# A nanobody against an AsnC/Lrp ligand binding domain

How can a nanobody grip a surface where greasy side chains, charges and exposed backbone lie side by side? That was the problem posed by a helix, a loop and a strand in an AsnC/Lrp ligand binding domain-containing transcription regulator from Alphaproteobacteria. All structures and binding outcomes here were predicted by computation, and none was measured.

Target sequence: MKTFFVQIKCELGKTYDVADQLVHRSIASEIYSTAGHFDLIAKFHVNDSVEIGQFIAENVQSLNNIRDTETIVAYRAFS

Starting nanobody: QVQLQESGGGLVQAGGSLRLSCAASGNISSFWYMGWYRQAPGKEREFVAGINWRGRIKYADSVKGRFTISRDNAKNTVYLQMNSLKPEDTAVYYCAVYVRGRSGGGLARLYWGQGTQVTVSS

Predicted complex (target, then binder):
């Protein structure tokens, strides 16, 4: 399993609309509202065979009302 | 934690009806999304029906007019009424929910049920 996070900048006033599209796809394990430059952060778990860049392009960046995304790849969790 | 329990599956003849239930328990302050998905042998899991926090409902084209999603917020339960069932509706049906816990952790966290078998005979 690969774990990564995508920070999402939404069109003004469209943050819940983007979150709704994400939950409809049921692909993110967690979604947070964030303060600062980005509006949402979503956590993903995918099989090791999945190419992360392609997954994001096809399943996240293809959604409506997104201005920008930034990916954070998690290599190992610290306990 | 949140746990989901599906029920209502079974064997039914073509043209028949079934009602699936998915009851959520645990530390829940609100539901952001509740949906039904199905997976037939040898096929990928596919979307069936969903309802979001505003009550906006979506259906897969293959079930429109035959299936109805609804919820009972007092019981933390989502339902799928399946009418005019066809053999191609045979699958394991899973509920999925995005919930916000009472502790206010994440905005929404995804949980899956264990699945319930629906078999439609001709």
């Amino acid at each position: 399993m690969k774990t990564f996070f995508v920070q999402i900048k939404c069109e003004l006033g469209k943050t819940y609309d983007v979150a709704d599209q994400l939950v409809h796809r049921s692909i993110a394990s967690e979604i947070y509202s964030t303060a600062g430059h980005f509006d949402l952060i979503a956590k993903f778990h995918v099989n090791d065979s999945v190419e992360i860049g392609q997954f994001i392009a096809e399943n996240v960046q293809s959604l409506n009302n997104i201005r920008d995304t930034e990916t954070i790849v998690a290599y190992r969790a610290f306990s | 934690q949140v746990q989901l329990q599906e029920s209502g599956g079974g064997l039914v003849q073509a043209g028949g009806s079934l009602r699936l239930s998915c009851a959520a328990s645990g530390n829940i302050s609100s539901f952001w999304y509740m949906g039904w998905y199905r997976q037939a042998p040898g096929k990928e899991r596919e979307f069936v029906a969903g309802i979001n926090w505003r009550g906006r409902i979506k259906y897969a084209d293959s079930v429109k007019g035959r299936f109805t999603i609804s919820r009972d917020n007092a019981k933390n339960t989502v339902y799928l009424q399946m009418n005019s069932l066809k053999p191609e509706d045979t699958a394991v049906y899973y509920c999925a929910v995005y919930v916000r816990g009472r502790s206010g952790g994440g905005l929404a966290r995804l949980y899956w049920g264990q699945g319930t078998q629906v078999t439609v005979s001709s």

Residues are numbered sequentially along each chain, without an antibody numbering scheme. Each mutant was made from, and compared with, the best design so far. Mutated positions always belong to the nanobody.

## CDR3 and the strand edge

The first mutation, L110M, replaced a leucine that lay against target Ser29 and shared a backbone hydrogen bond with it. Once it was in the sequence, predicted affinity was lower, and it was dropped. No reliable pose emerged, leaving the cause unclear.

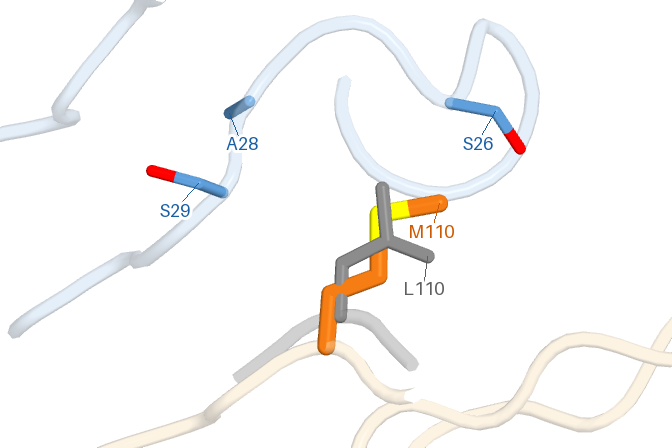
L110M near target Ser26, Ala28 and Ser29, with the old side chain in gray, the new one in orange and target residues in blue. Each close-up shows one of several predicted models, with close polar atoms joined by dashes; the text goes by what most predictions agree on, which may be fewer bonds.

L107I altered a leucine that touched target Ile31 and Tyr32 and formed a backbone hydrogen bond with Ile31. Predicted binding afterward was about the same, so leucine stayed. Isoleucine kept only the Tyr32 contact, suggesting that the hold on Ile31 here was dispensable.

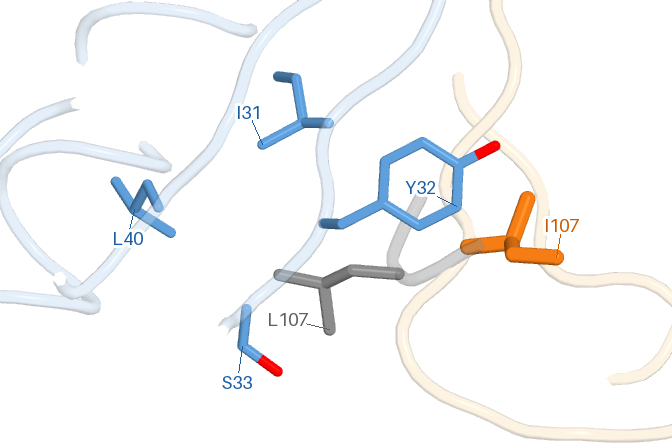
L107I beside target Ile31, Tyr32, Ser33 and Leu40.

G106K put a side chain where glycine had only grazed target Ile31 and Tyr32. Introducing it improved predicted binding, and it was kept. Lysine lay against Tyr32 and formed a salt bridge with target Glu30, probably making use of empty space. Elsewhere, nanobody Gly105 gained a backbone hydrogen bond with target Ser33, while nanobody Arg56 lost its salt bridge to target Asp20.

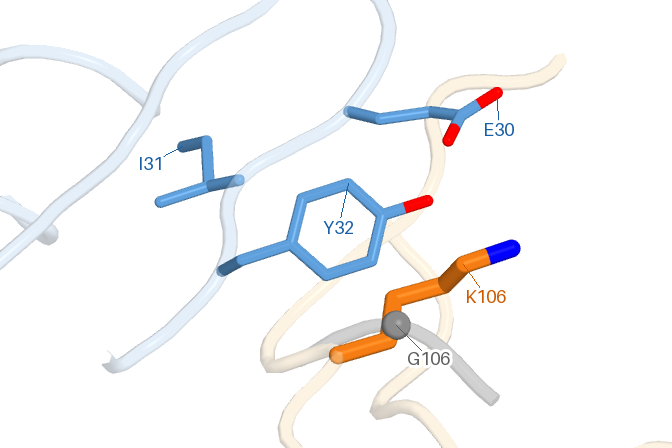
G106K beside target Glu30, Ile31 and Tyr32.

## The helix face and the CDR loops

Y33N and N52L came together. Tyr33 had rested on target Val23 and His24, and Asn52 had hydrogen-bonded to target Asp20. With both mutations in place, predicted affinity was far lower, and they were discarded. There was no trustworthy pose. Losing an aromatic ring or setting leucine against a carboxylate could each have been responsible.

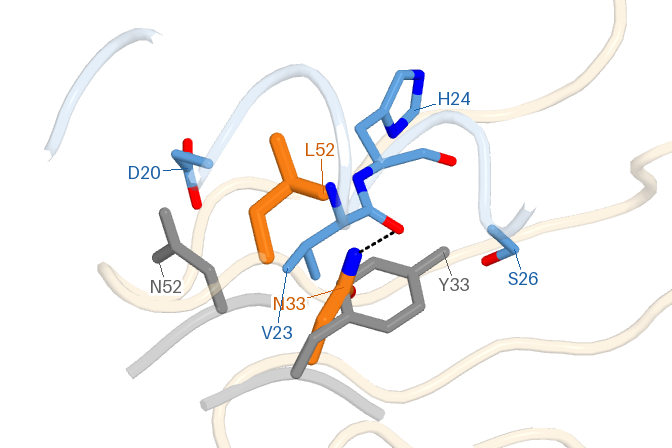
Y33N and N52L near target Asp20, Val23, His24 and Ser26.

The next mutant paired W32F with L107S. Trp32 had covered target Tyr16, Ala19, Asp20 and Val23, hydrogen-bonding to Asp20. Leu107 had touched target Ile31 through Ser33, with a backbone bond to Ile31. Modelled binding after these mutations was stronger, and both were carried forward. Phenylalanine kept the three hydrophobic partners, while serine touched only Tyr32. Nanobody Lys106 gave up its salt bridge and took over the backbone bond to target Ser33. The smaller residues may have let the loops settle, but neither could be credited alone.

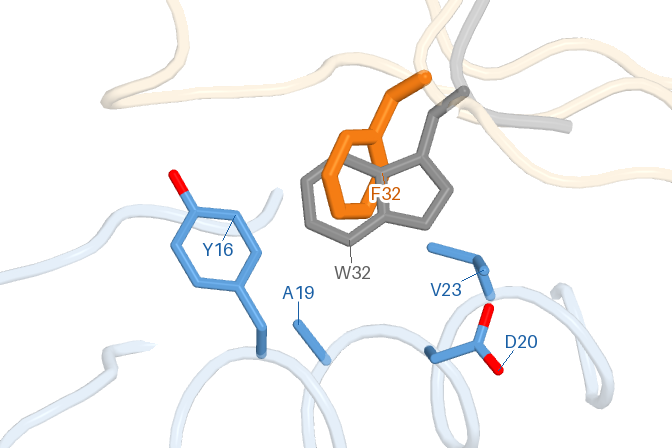
W32F beside target Tyr16, Ala19, Asp20 and Val23.

R102P replaced a CDR3 arginine with no lasting target contact. Introducing it brought no real shift in predicted binding, and it was left out. Proline made no steady contact either, so this part of the loop apparently tolerated stiffening without profiting from it.

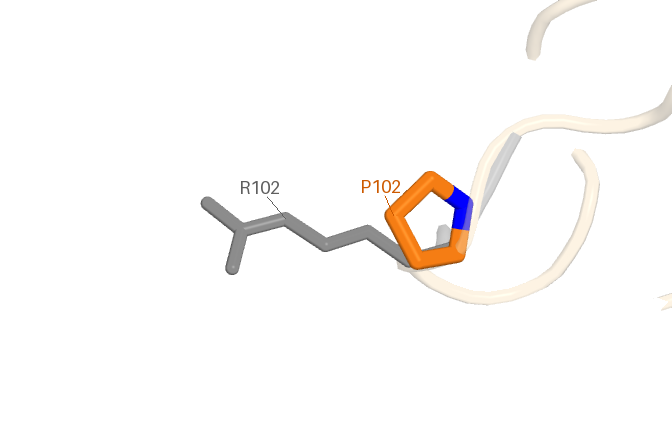
R102P, with no target residue close enough to be drawn.

K106L revisited the lysine, now held only by its backbone bond to target Ser33. Once leucine was there, predicted affinity was higher, and this became the best design so far. Leucine kept that bond, added another to Ser33 and nestled against target Tyr16, Ile31 and Tyr32. Nanobody Arg100 also hydrogen-bonded to Tyr16. A branched hydrocarbon probably suited this greasy patch between helix and strand better than a charged chain.

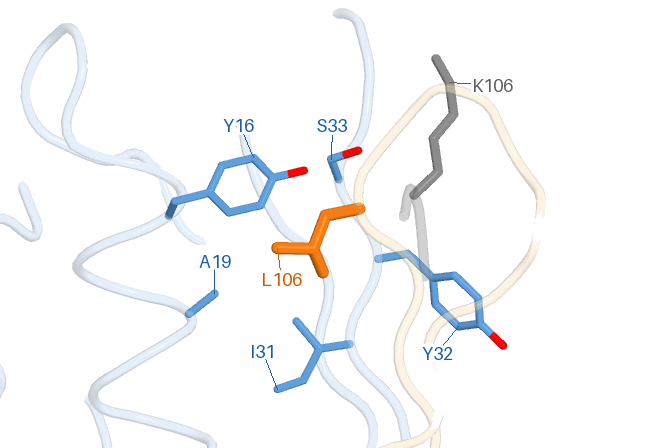
K106L among target Tyr16, Ala19, Ile31, Tyr32 and Ser33.

## Around Ser26 and along CDR3

A96L enlarged an alanine that scarcely reached target Ser26. Computed binding afterward was stronger, and the mutation was retained. Leucine pressed against Ser26, plausibly filling a gap. Nanobody Tyr37 moved a hydrogen bond from Ser26 to the backbone of target Arg25, and Leu106 traded target Tyr32 for Ala19.

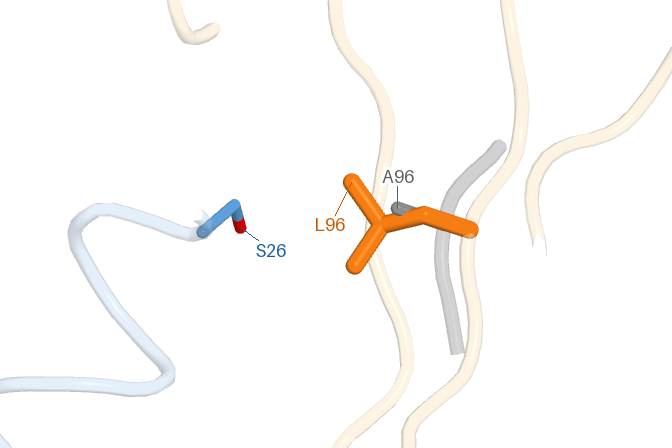
A96L beside target Ser26.

G104R changed a glycine that had no regular partner on the target. Introducing it left predicted binding about level, and it was not adopted. Arginine found no partner either, presumably remaining in solvent.

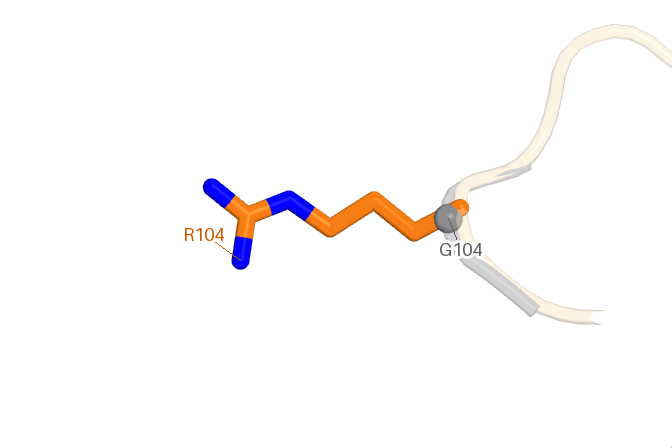
G104R, with no target residue within drawing range.

R102P and L110M then returned together, at the uncontacted arginine and the leucine on target Ser29. With both present, predicted affinity was essentially unchanged, and neither was kept. Proline stayed clear of the target, while methionine preserved the Ser29 contacts and reached target Ala28. Its earlier penalty therefore seemed to depend on the surrounding sequence.

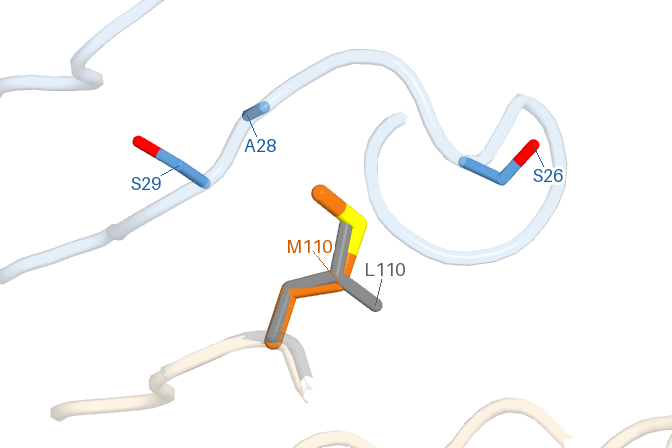
L110M near target Ser26, Ala28 and Ser29.

Y98F removed the hydroxyl from a tyrosine that lay on target Val23, Ser26 and Ala28 and hydrogen-bonded to the Ala28 backbone. Predicted binding afterward was much weaker, so tyrosine stayed. The nanobody adopted a different pose, with Phe98 against target Ile52, Gly53, Ile56 and Thr71. The hydroxyl had probably fixed the ring in place, since hydrogen bonds demand a geometry that greasy contacts do not.

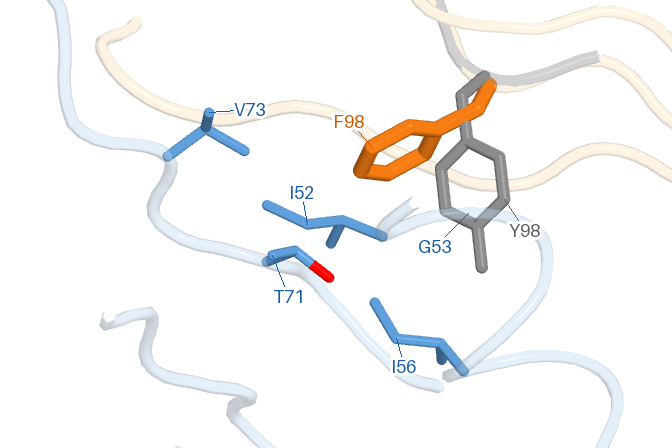
Y98F near target Ile52, Gly53, Ile56, Thr71 and Val73, with the old binder laid onto the new pose.

R109Y replaced an arginine resting on target Glu30. Introducing it produced no clear shift in modelled binding, and it was set aside. Tyrosine kept that contact and added packing and a hydrogen bond with target Tyr32. Nanobody Leu106, however, lost target Ala19 and Ile31, perhaps cancelling the gain.

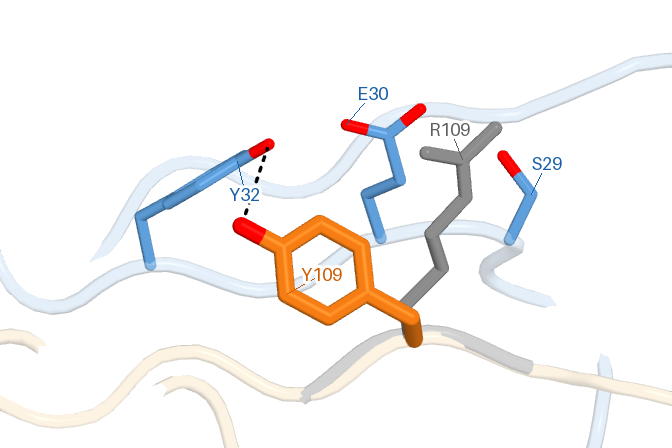
R109Y beside target Ser29, Glu30 and Tyr32.

L96M and A108Y changed the leucine on target Ser26 and an alanine whose backbone paired with target Ile31. Once both were in, predicted affinity was far lower, and they were rejected. Methionine only brushed Val23 and Ser26, while tyrosine kept the backbone bond and leaned on Ile31. Nanobody Asn52 lost its hold on target Asp20. Looser packing at 96 or crowding at 108 could have been to blame.

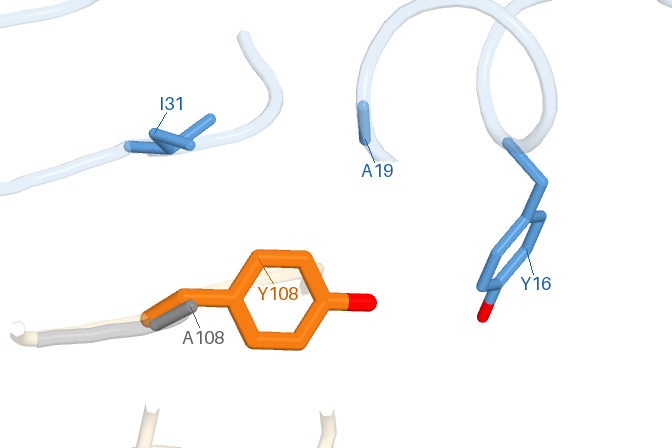
A108Y near target Tyr16, Ala19 and Ile31.

Another mutant combined R102P, at the uncontacted arginine, with G105K, at a glycine skimming target Tyr16 and Ser33. Predicted binding afterward was about the same, and neither was retained. Proline again had no steady partner, and lysine engaged no more than glycine had, suggesting little for a side chain to grip.

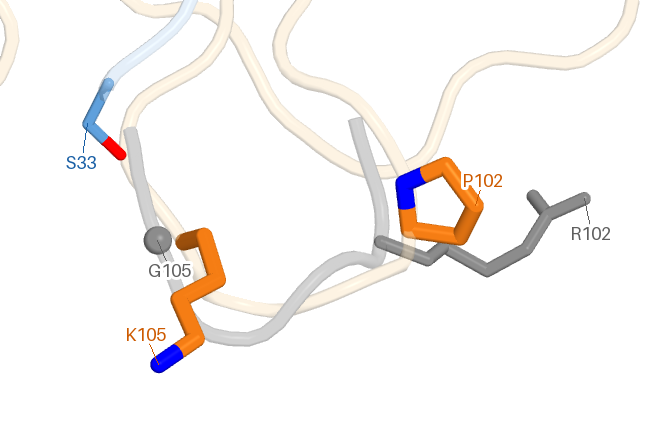
G105K and R102P, with target Ser33.

## From His24 to Tyr16

K58H exchanged a CDR2 lysine lying against target His24. Introducing it hardly moved predicted binding, so lysine remained. Histidine made the same contact, implying that a full positive charge was unnecessary.

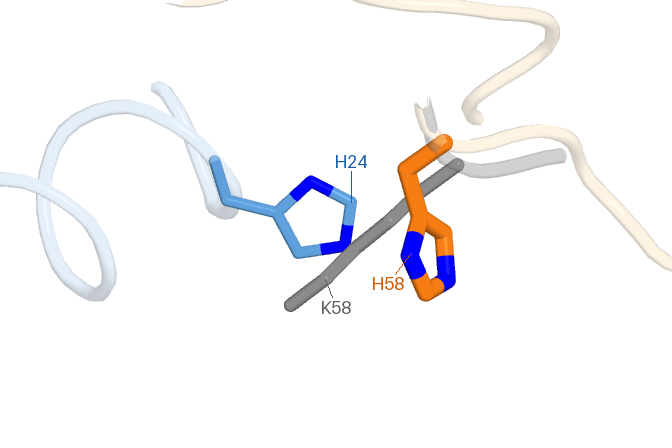
K58H beside target His24.

L106H replaced the leucine that touched target Tyr16, Ala19 and Ile31 and hydrogen-bonded to Ser33. With histidine there, predicted affinity was much lower, and leucine stayed. Histidine kept the Ser33 bonds but lost the hydrophobic packing. It hydrogen-bonded to Tyr16, which nanobody Arg100 ceased to do. A rigid polar ring probably fitted this patch worse than leucine or flexible lysine.

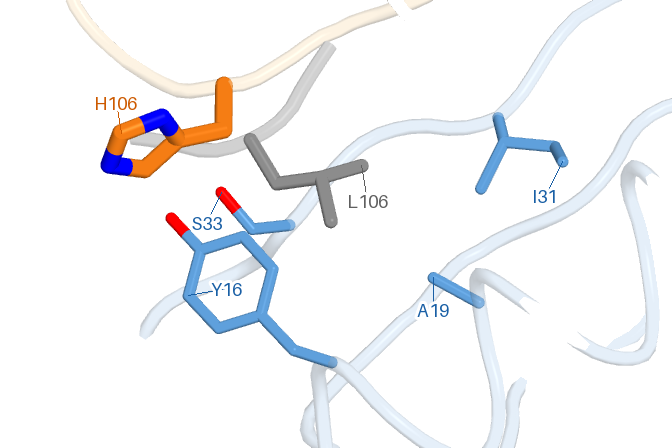
L106H among target Tyr16, Ala19, Ile31 and Ser33.

F32G removed the ring covering target Tyr16, Ala19 and Val23. Computed binding afterward was far weaker, and the mutant was discarded. No dependable pose was found, but glycine presumably left the hydrophobic face bare and loosened CDR1.

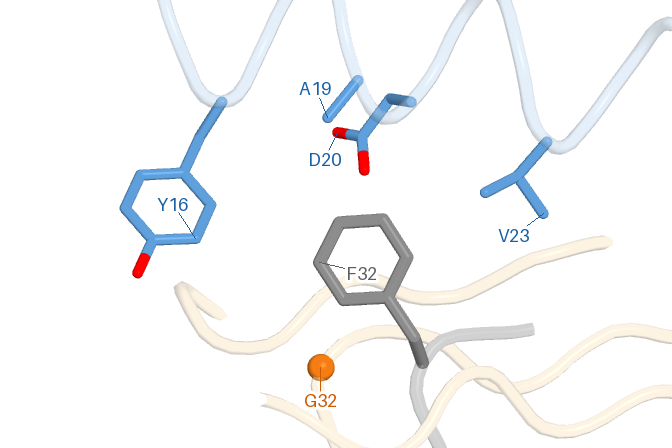
F32G near target Tyr16, Ala19, Asp20 and Val23.

## The whole interface

The best design overall carried W32F, A96L, L107S and leucine in place of Gly106. It was predicted to bind far better than the starting nanobody, with a confidently modelled interface.

Final nanobody: QVQLQESGGGLVQAGGSLRLSCAASGNISSFFYMGWYRQAPGKEREFVAGINWRGRIKYADSVKGRFTISRDNAKNTVYLQMNSLKPEDTAVYYCLVYVRGRSGGLSARLYWGQGTQVTVSS

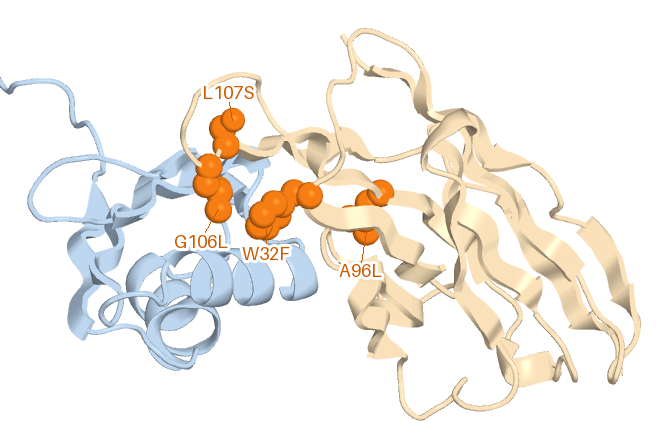
The final complex, with the target in pale blue, the binder in pale orange and side chains that differ from the start as orange spheres.

The predictions favored a binder that covered the target's hydrophobic patches and anchored that cover with hydrogen bonds. This meant an aromatic ring at nanobody position 32 over target Tyr16, Ala19 and Val23, leucine at 106 between helix and strand, and leucine at 96 against target Ser26. Position 98 needed tyrosine, its hydroxyl reaching the target's Ala28 backbone. Nanobody Tyr33 and Asn52, changed only together, were best left facing the helix.

Along the strand, the backbones of nanobody residues 106, 108 and 110 paired with target Ser33, Ile31 and Ser29, and no salt bridge remained in the final interface. Positions 58, 102, 104, 105, 107 and 109 tolerated the changes tried. The predictions argued against glycine at 32, phenylalanine at 98, histidine at 106, and the pairs Y33N with N52L and L96M with A108Y.